The target is a bacterial disulfide oxidoreductase: MRRTEDGKLEVFVYGTGIICASCVNAPSSEETASWLQSLFNRKYGEQIHVRYIDFQKPTNEEEKAFARRMMLEDLWYPVVLIEDEIVTEGNPNLKKIFKKLDQLGIKPIEDE

The starting antibody Fv, with VH and VL each numbered sequentially: VH: EVTLKESGPALVKPTQTLTLTCTFSGFSLATVKVIAGWIRQPPGKALEWLANIESGDDKDYNPSLKNRLTISKDTSKNQVVLTMTNMDPVDTATYYCARIRVIALAVWGQGTMVTVSS VL: DIQMTQSPSSLSASVGDRVTITCLASEDVDYALAWYQQKPGKAPKLLIYIAFPLPSGVPSRFSGSGSGTDYTLTISSLQPEDFATYYCQQFGDLPYTFGGGTKVEIK

Computed backbone of the complex, before any changes:
């Protein structure tokens, strides 16, 4: 399970800073990462850290490899990865994201 | 700027089939993956969801109406089309199309009023 | 079907008042809830998606909160242009049902 040094599950959002002209009134990829982090904080507390990766500016071999995969498979960004699995692409699907987290044993906090 | 515009008949007789089109401006359905939907609102009443269509042609219908509804895309005309069979006076409403982003109806058309009467 | 009970059905308030509108789902919708504003004769406008984020251009006096089955839209300081009917909609399960609406009248 991919985790930060303080033990939080890492959730990756691959996207780009280029503003999509056809995405009027929709969040950018970086905004998607931001509200996902806020949503996870509300539902799961401090169990999850969302990391945004600009696939046009990969910083290591792993990010470069996934950026190439996005191009080869014509993946629709933003792409959400959990445990190296593509959970959603394009419009985030909350049901799939929550289901994957439940399968990993990440449980909601009780009583906000 | 992305806009949506509904078009179709203002008056339909009972039992006839209604065909509504939602024309997108500001981007191309052929090159941009979108989720689109149809909603209606009878005069003075609440909104009712009808159907969604995804870029991959997956479709969801309101189960109470599913035998009467068909949603499709015509990318050559940049349109999403809704067909509703066997119209009845209770189906009198304003019909809206909308673009869905992150599970929400992010951009709505202006709506088109459809009256069903003899 | 998930029933959405919206309250109050109507209210009157003064400019500057804090207004709270609630939406109760019959089943857990897990943040899959949006709020819309509809002015007379106009199409609805998205105010809040996924229970709390605001789209660009929505004034910061609007806020969303809640979880599970209970969700709230708050207008922190009511303005004359906020006269409208407000709807919630759930996306937790098909069909994607709306609340009955809350009509907000400015005194």
């Amino acid at each position: 399970m991919r985790r930060t040094e303080d033990g939080k599950l890492e959730v990756f959002v691959y996207g780009t800073g280029i503003i999509c002209a056809s995405c009027v009134n929709a969040p950018s990829s970086e905004e998607t990462a931001s509200w996902l982090q806020s949503l996870f904080n509300r539902k799961y507390g401090e169990q999850i850290h969302v990391r945004y990766i600009d696939f046009q500016k990969p910083t290591n071999e792993e990010e470069k490899a996934f950026a190439r995969r996005m191009m080869l498979e014509d993946l629709w960004y933003p792409v959400v990865l959990i445990e190296d699995e593509i959970v959603t692409e394009g419009n985030p699907n909350l049901k799939k994201i929550f289901k994957k987290l439940d399968q990993l044993g990440i449980k909601p906090i009780e009583d906000e | 700027e992305v806009t949506l515009k509904e078009s179709g008949p203002a008056l339909v007789k009972p039992t006839q089939t209604l065909t509504l089109t939602c024309t997108f401006s500001g981007f191309s359905l052929a090159t941009v993956k979108v989720i689109a939907g149809w909603i209606r609102q009878p005069p003075g009443k609440a909104l009712e969801w009808l159907a969604n269509i995804e870029s991959g042609d997956d479709k969801d219908y309101n189960p109470s109406l599913k035998n009467r509804l068909t949603i499709s895309k015509d990318t050559s005309k940049n349109q999403v089309v809704l067909t509703m069979t066997n119209m009845d006076p209770v189906d009198t409403a304003t019909y809206y199309c909308a673009r869905i982003r992150v599970i929400a109806l992010a951009v709505w058309g202006q709506g088109t009023m459809v009256t069903v009467s003899s | 079907d998930i029933q959405m009970t919206q309250s109050p059905s109507s209210l009157s308030a003064s400019v500057g008042d804090r207004v709270t509108i609630t939406c109760l789902a019959s089943e857990d919708v897990d943040y899959a809830l949006a709020w819309y504003q509809q002015k007379p004769g106009k199409a609805p406008k998205l105010l809040i998606y996924i229970a709390f984020p605001l789209p660009s251009g929505v004034p910061s006096r609007f806020s969303g909160s809640g979880s599970g089955t209970d969700y709230t839209l708050t207008i922190s300081s009511l303005q004359p242009e906020d006269f409208a009917t407000y709807y919630c909609q759930q996306f937790g399960d098909l069909p994607y049902t709306f609340g009955g609406g809350t009509k907000v009248e400015i005194k």

Every structure and every effect on binding described here is predicted by computation, not measured.

## Mutant 1

Problem: What comes of arginine in place of VH Phe27, proline in place of VL Asp30 and phenylalanine in place of VL Tyr31?

Solution: A large predicted loss. In the starting design, VH Phe27 touches target Ser22, VL Asp30 forms a salt bridge with target Lys43, and VL Tyr31 lies against target Leu39, Arg42 and Lys43. Proline cannot supply that charge, but the mutant has no reliable pose and the edits cannot be separated.

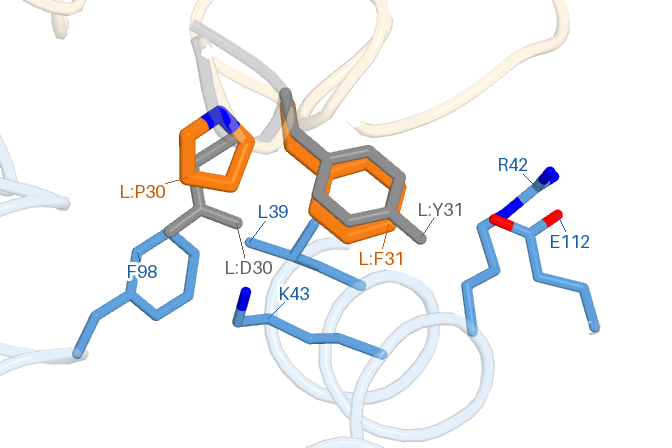
Phenylalanine in place of VL Tyr31 and proline in place of VL Asp30 near target Lys43, with old side chains gray, new ones orange and target residues blue. Dashes in these pictures mark polar contacts in a single prediction; the text goes by what most predictions agree on, which may be fewer bonds.

## Mutant 2

Problem: How does tryptophan in place of VL Tyr31 fare?

Solution: It ranks far lower than the starting design. The complex cannot be modelled with confidence, though the larger ring plausibly fails to fit where tyrosine meets the target's helical Leu39, Arg42 and Lys43.

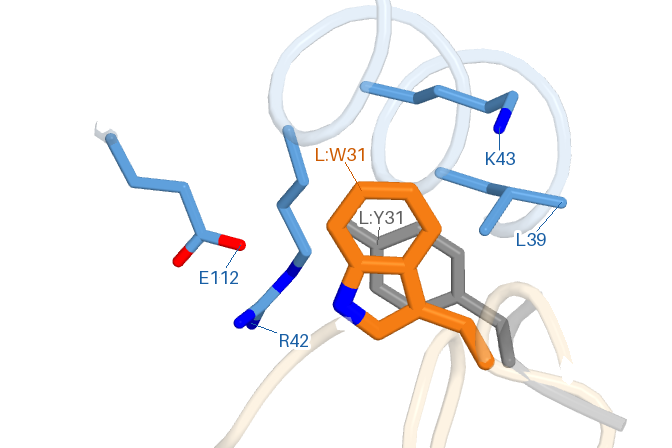
Tryptophan in place of VL Tyr31, beside target Leu39, Arg42 and Lys43.

## Mutant 3

Problem: What does tyrosine in place of VL Phe52 do?

Solution: Predicted affinity is lower. Phenylalanine rests against target Ser38, Leu39 and Arg42. An added hydroxyl may be hard to accommodate there, although the mutant's placement is too uncertain to tell.

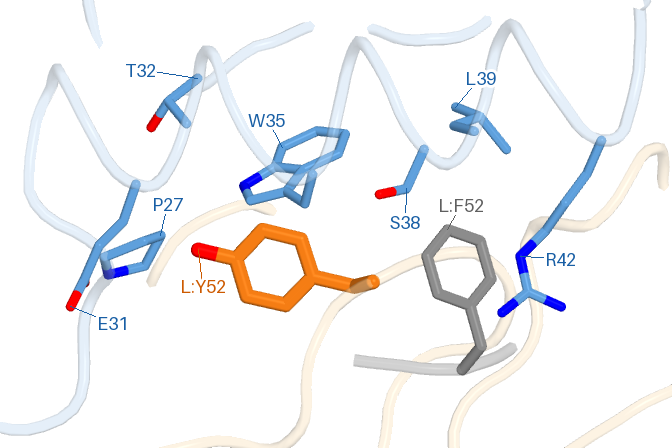
Tyrosine in place of VL Phe52, near target Ser38, Leu39 and Arg42.

## Mutant 4

Problem: What follows from threonine in place of VH Arg101 and proline in place of VL Asp30?

Solution: The calculation strongly disfavors the pair. VH Arg101 normally contacts target Ala26 and Pro27, while VL Asp30 pairs with target Lys43 and touches target Phe98. Either edit could be costly, and no dependable structure shows which.

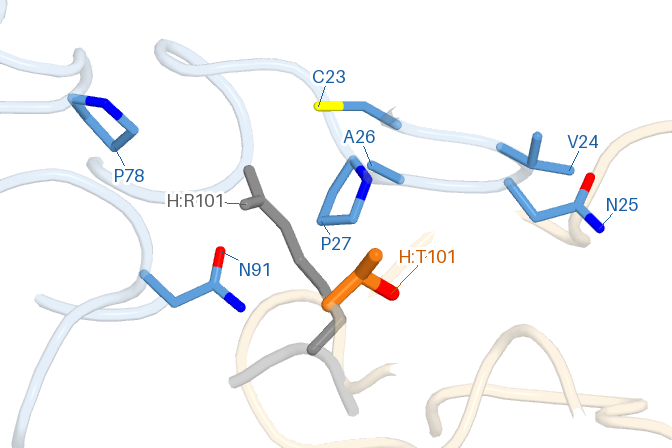
Threonine in place of VH Arg101, near target Ala26 and Pro27.

## Mutant 5

Problem: How does valine in place of VL Phe52 compare with the running best?

Solution: It ranks lower. The pose is unresolved, but short, branched valine probably cannot cover target Ser38, Leu39 and Arg42 as the ring does. Being nonpolar seems insufficient here.

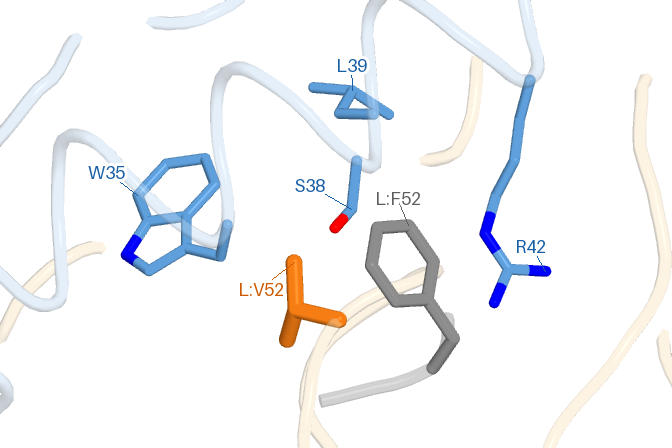
Valine in place of VL Phe52, with target Ser38, Leu39 and Arg42.

## Mutant 6

Problem: What happens with leucine in place of VH Phe27, lysine in place of VH Arg99 and proline in place of VH Ile103?

Solution: Predicted affinity is much lower. Beforehand, VH Phe27 touches target Ser22, VH Arg99 hydrogen-bonds to that serine's backbone, and VH Ile103 grazes target Asn91, Pro92 and Leu94. Lysine may miss the bond, or proline may distort CDR-H3; there is no trustworthy pose to check.

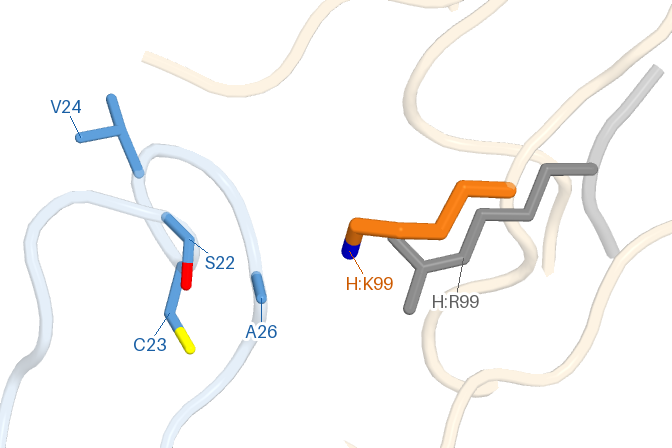
Lysine in place of VH Arg99, near target Ser22.

## Mutant 7

Problem: What about lysine in place of VH Arg99, glutamine in place of VH Arg101 and leucine in place of VL Tyr31?

Solution: The result is a large predicted loss. These edits replace two CDR-H3 arginines that meet target Ser22, Ala26 and Pro27, along with the ring against target Leu39, Arg42 and Lys43. No convincing complex emerges, leaving each edit's share unknown.

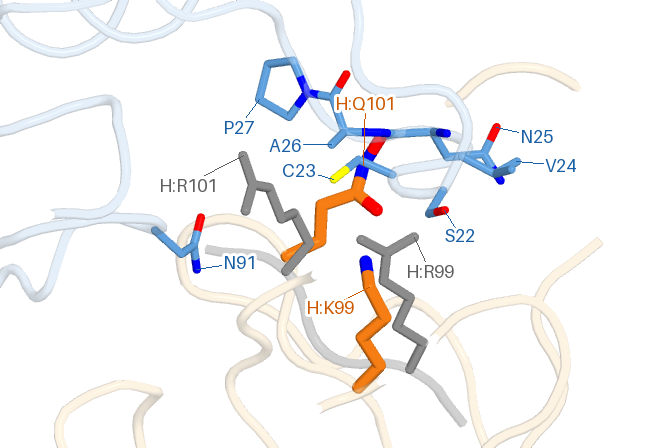
Glutamine in place of VH Arg101 and lysine in place of VH Arg99, near target Ser22, Ala26 and Pro27.

## Mutant 8

Problem: How do glutamate in place of VH Ile35 and tryptophan in place of VL Gly92 fare?

Solution: The modelled interface improves, and this becomes the running best. VH Glu35 hydrogen-bonds to target Asn91, which isoleucine only brushes. VL Trp92 keeps glycine's backbone hydrogen bond to target Lys95 and adds packing against target Lys95 and Phe98. Both the polar partner and the broad ring may contribute.

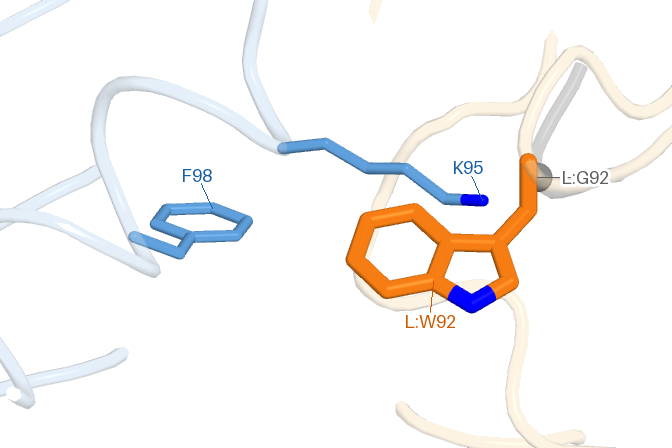
Tryptophan in place of VL Gly92, with target Lys95 and Phe98.

## Mutant 9

Problem: What comes of glutamine in place of VH Arg101 and aspartate in place of VL Phe52?

Solution: The mutant ranks lower than the running best. VH Gln101 still touches target Ala26 and also reaches target Pro27. VL Asp52 forms a salt bridge with target Arg42 but gives up target Ser38 and Leu39, suggesting that a charge pair does not repay the ring's packing.

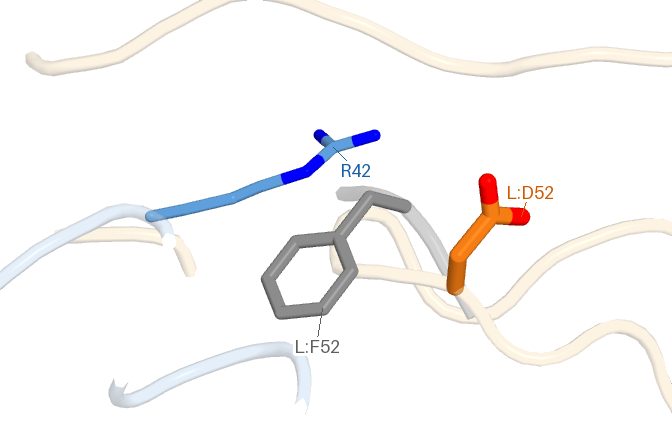
Aspartate in place of VL Phe52, with target Arg42.

## Mutant 10

Problem: What is the effect of isoleucine in place of VH Val32?

Solution: Predicted affinity is about the same, and the edit is not kept. Both side chains touch target Ser22, so the extra carbon finds no new partner. Elsewhere, VH Ser55 loses contact with target Trp76.

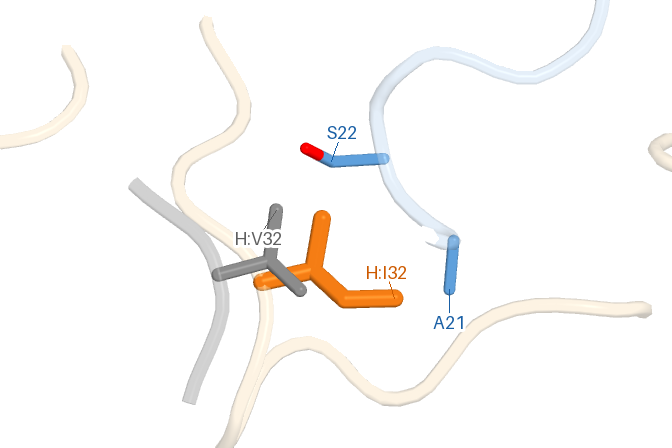
Isoleucine in place of VH Val32, beside target Ala21 and Ser22.

## Mutant 11

Problem: What does arginine in place of VH Gly56 do?

Solution: It brings a predicted gain and is carried forward. Glycine has no steady partner, whereas arginine reaches from CDR-H2 to form a salt bridge with target Glu89 and a hydrogen bond to the backbone of target Asp74. VH Lys33 also gains a salt bridge with that aspartate. A long, positive side chain appears to suit this acidic patch.

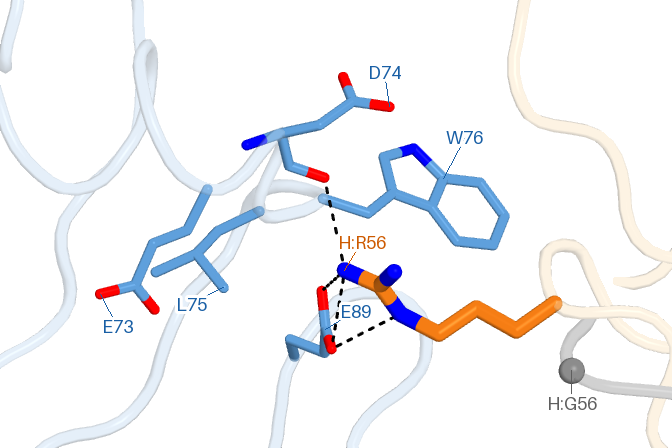
Arginine in place of VH Gly56, near target Asp74 and Glu89.

## Mutant 12

Problem: How does methionine in place of both VL Tyr31 and VL Trp92 fare?

Solution: The modelled interface deteriorates sharply. VL Met31 retains only target Arg42, and VL Met92 only target Phe98, losing target Leu94 and Lys95. The pose shifts, and VH Glu54 picks up target Asn93 and Lys96, apparently too little to offset exchanging broad rings for flexible chains.

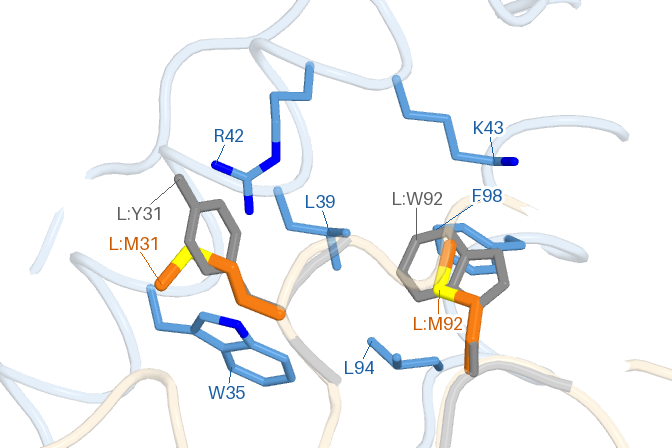
Methionine in place of VL Trp92 and VL Tyr31, near target Arg42 and Phe98.

## Mutant 13

Problem: What follows from tyrosine in place of VH Arg99, methionine in place of VH Ala106 and valine in place of VL Ala32?

Solution: This combination ranks far lower. VH position 99 has no steady contact in either design, and VH Met106 only skims target Asn25 and Pro27. VL Val32 settles against target Leu94, but VL Phe52 loses target Ser38 and Leu39. Added bulk may disturb neighboring loops, though the contacts hardly explain so large a drop.

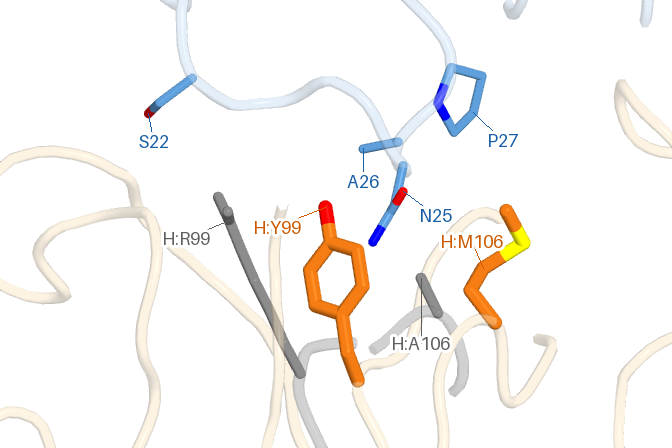
Tyrosine in place of VH Arg99 and methionine in place of VH Ala106, near target Ser22, Asn25 and Pro27.

## Mutant 14

Problem: What happens with asparagine in place of VL Pro53?

Solution: The ranking is essentially unchanged, so proline stays. Contact with target Trp35 fades here and disappears at VH Val102, and VH Arg56 loses its hydrogen bond to target Asp74. New contacts from VH Ile103 to target Asn91 and Pro92 may compensate.

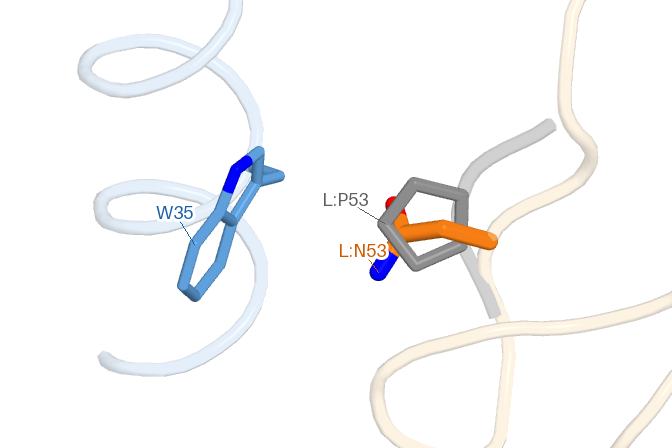
Asparagine in place of VL Pro53, beside target Trp35.

## Mutant 15

Problem: What about arginine in place of VH Val102, phenylalanine in place of VL Tyr31 and methionine in place of VL Ile50?

Solution: Predicted affinity is far lower. VH Arg102 gains a salt bridge with target Glu31 but leaves target Trp35. VL Phe31 loses target Arg42, VL Met50 loses target Leu39, and VL Trp92 no longer hydrogen-bonds to target Lys95. Thinner packing on the target's helices probably outweighs the new charge pair.

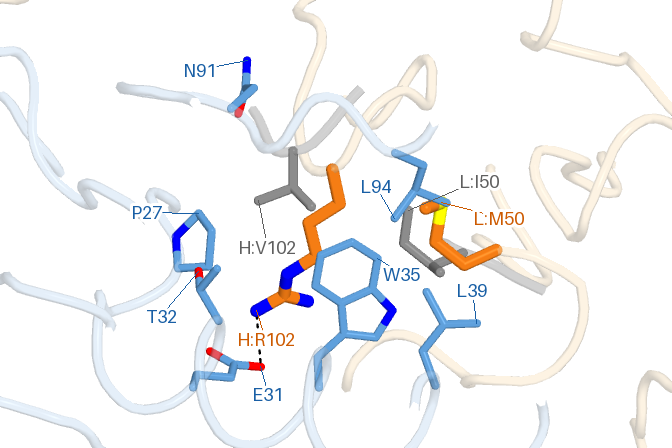
Arginine in place of VH Val102 and methionine in place of VL Ile50, near target Glu31, Trp35 and Leu39.

## Mutant 16

Problem: How do histidine in place of VH Ile100, leucine in place of VL Tyr49 and asparagine in place of VL Ser56 fare?

Solution: They are disfavored by the calculation. VH His100 makes only glancing contact, VL Asn56 has no steady partner, and VL Leu49 keeps target Trp35 but loses target Pro27. In a shifted pose, VL Ile50 stops packing against target Trp35, Leu39 and Leu94, which new contacts elsewhere seem unable to offset.

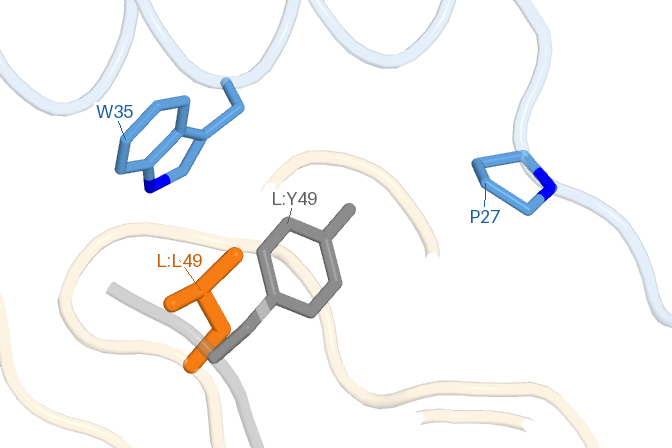
Leucine in place of VL Tyr49, with target Pro27 and Trp35.

## Mutant 17

Problem: What comes of phenylalanine in place of VH Val34, aspartate in place of VH Glu54 and asparagine in place of VL Pro53?

Solution: The mutant ranks higher, and all three edits are kept. VH Asp54 gains contact with target Trp76, which VH Phe34, like valine, only grazes. VL Asn53 maintains contact with target Trp35. VH Val2 gains a backbone hydrogen bond to target Asn25, while VH Arg56 loses its bond to target Asp74. Since the VL edit alone is neutral, the gain likely involves the VH edits or the combination.

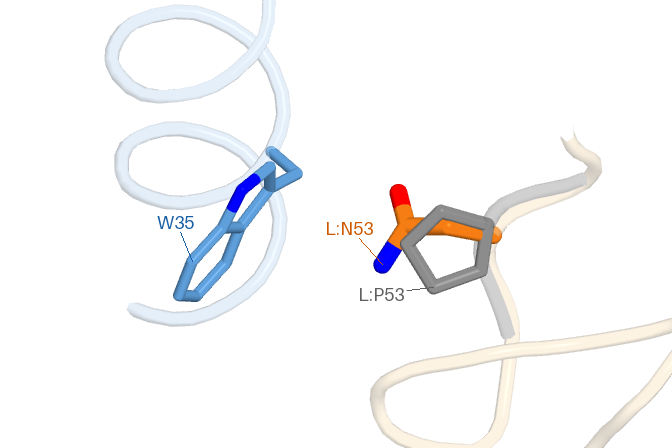
Asparagine in place of VL Pro53, with target Trp35.

## Mutant 18

Problem: What happens with asparagine in place of VH Asp54, isoleucine in place of VH Arg99 and isoleucine in place of VL Tyr31?

Solution: There is a large predicted loss. VH Asn54 still touches target Trp76, and VH position 99 remains without a steady partner. VL Ile31 keeps target Leu39 but loses target Arg42 and Lys43, while VL Tyr49 and Ile50 also shed contacts. Removing the tyrosine is a plausible cause, though it is not isolated here.

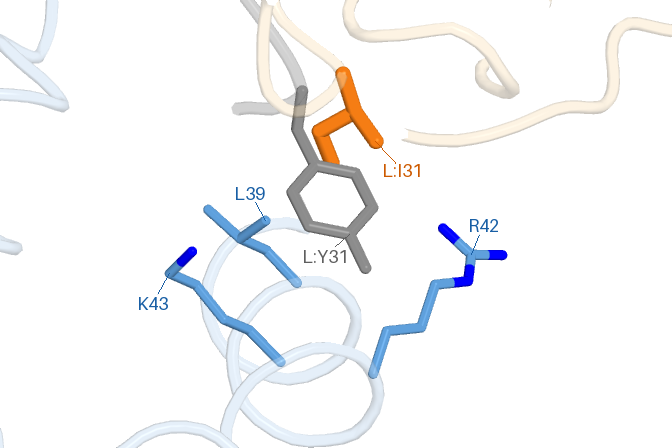
Isoleucine in place of VL Tyr31, with target Leu39, Arg42 and Lys43.

## What the target wants

Mutant 17 is the overall best and ranks far higher than the start: VH: EVTLKESGPALVKPTQTLTLTCTFSGFSLATVKFEAGWIRQPPGKALEWLANIDSRDDKDYNPSLKNRLTISKDTSKNQVVLTMTNMDPVDTATYYCARIRVIALAVWGQGTMVTVSS VL: DIQMTQSPSSLSASVGDRVTITCLASEDVDYALAWYQQKPGKAPKLLIYIAFNLPSGVPSRFSGSGSGTDYTLTISSLQPEDFATYYCQQFWDLPYTFGGGTKVEIK

It carries VH Phe34, Glu35, Asp54 and Arg56, together with VL Asn53 and Trp92.

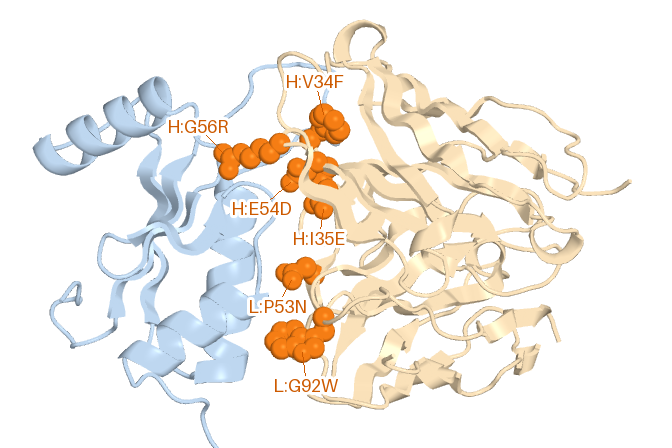
The final complex, with the target pale blue, the binder pale orange and side chains that differ from the start as orange spheres.

The predictions favor aromatic and nonpolar packing on the target's helices. VL Tyr31 and Phe52 cover the patch around target Leu39 and Arg42; VL Tyr49, VL Ile50 and VH Val102 meet target Trp35; and VL Trp92 spans target Leu94, Lys95 and Phe98.

Around this packing, they favor matched polar partners: acidic VL Asp30 and Asp93 for target Lys43 and Lys95, and basic VH Lys33 and Arg56 for target Asp74 and Glu89. VH Glu35 and the CDR-H3 backbone hydrogen-bond to target Asn91.

The calculation argues most clearly against replacing VL Tyr31 or Phe52, since every mutant that does so ranks lower, even with another aromatic residue. It also disfavors the mutants that trade helix packing for a salt bridge, put proline at VL position 30, or replace VH Arg99 or Arg101, although those edits are tested only in combinations.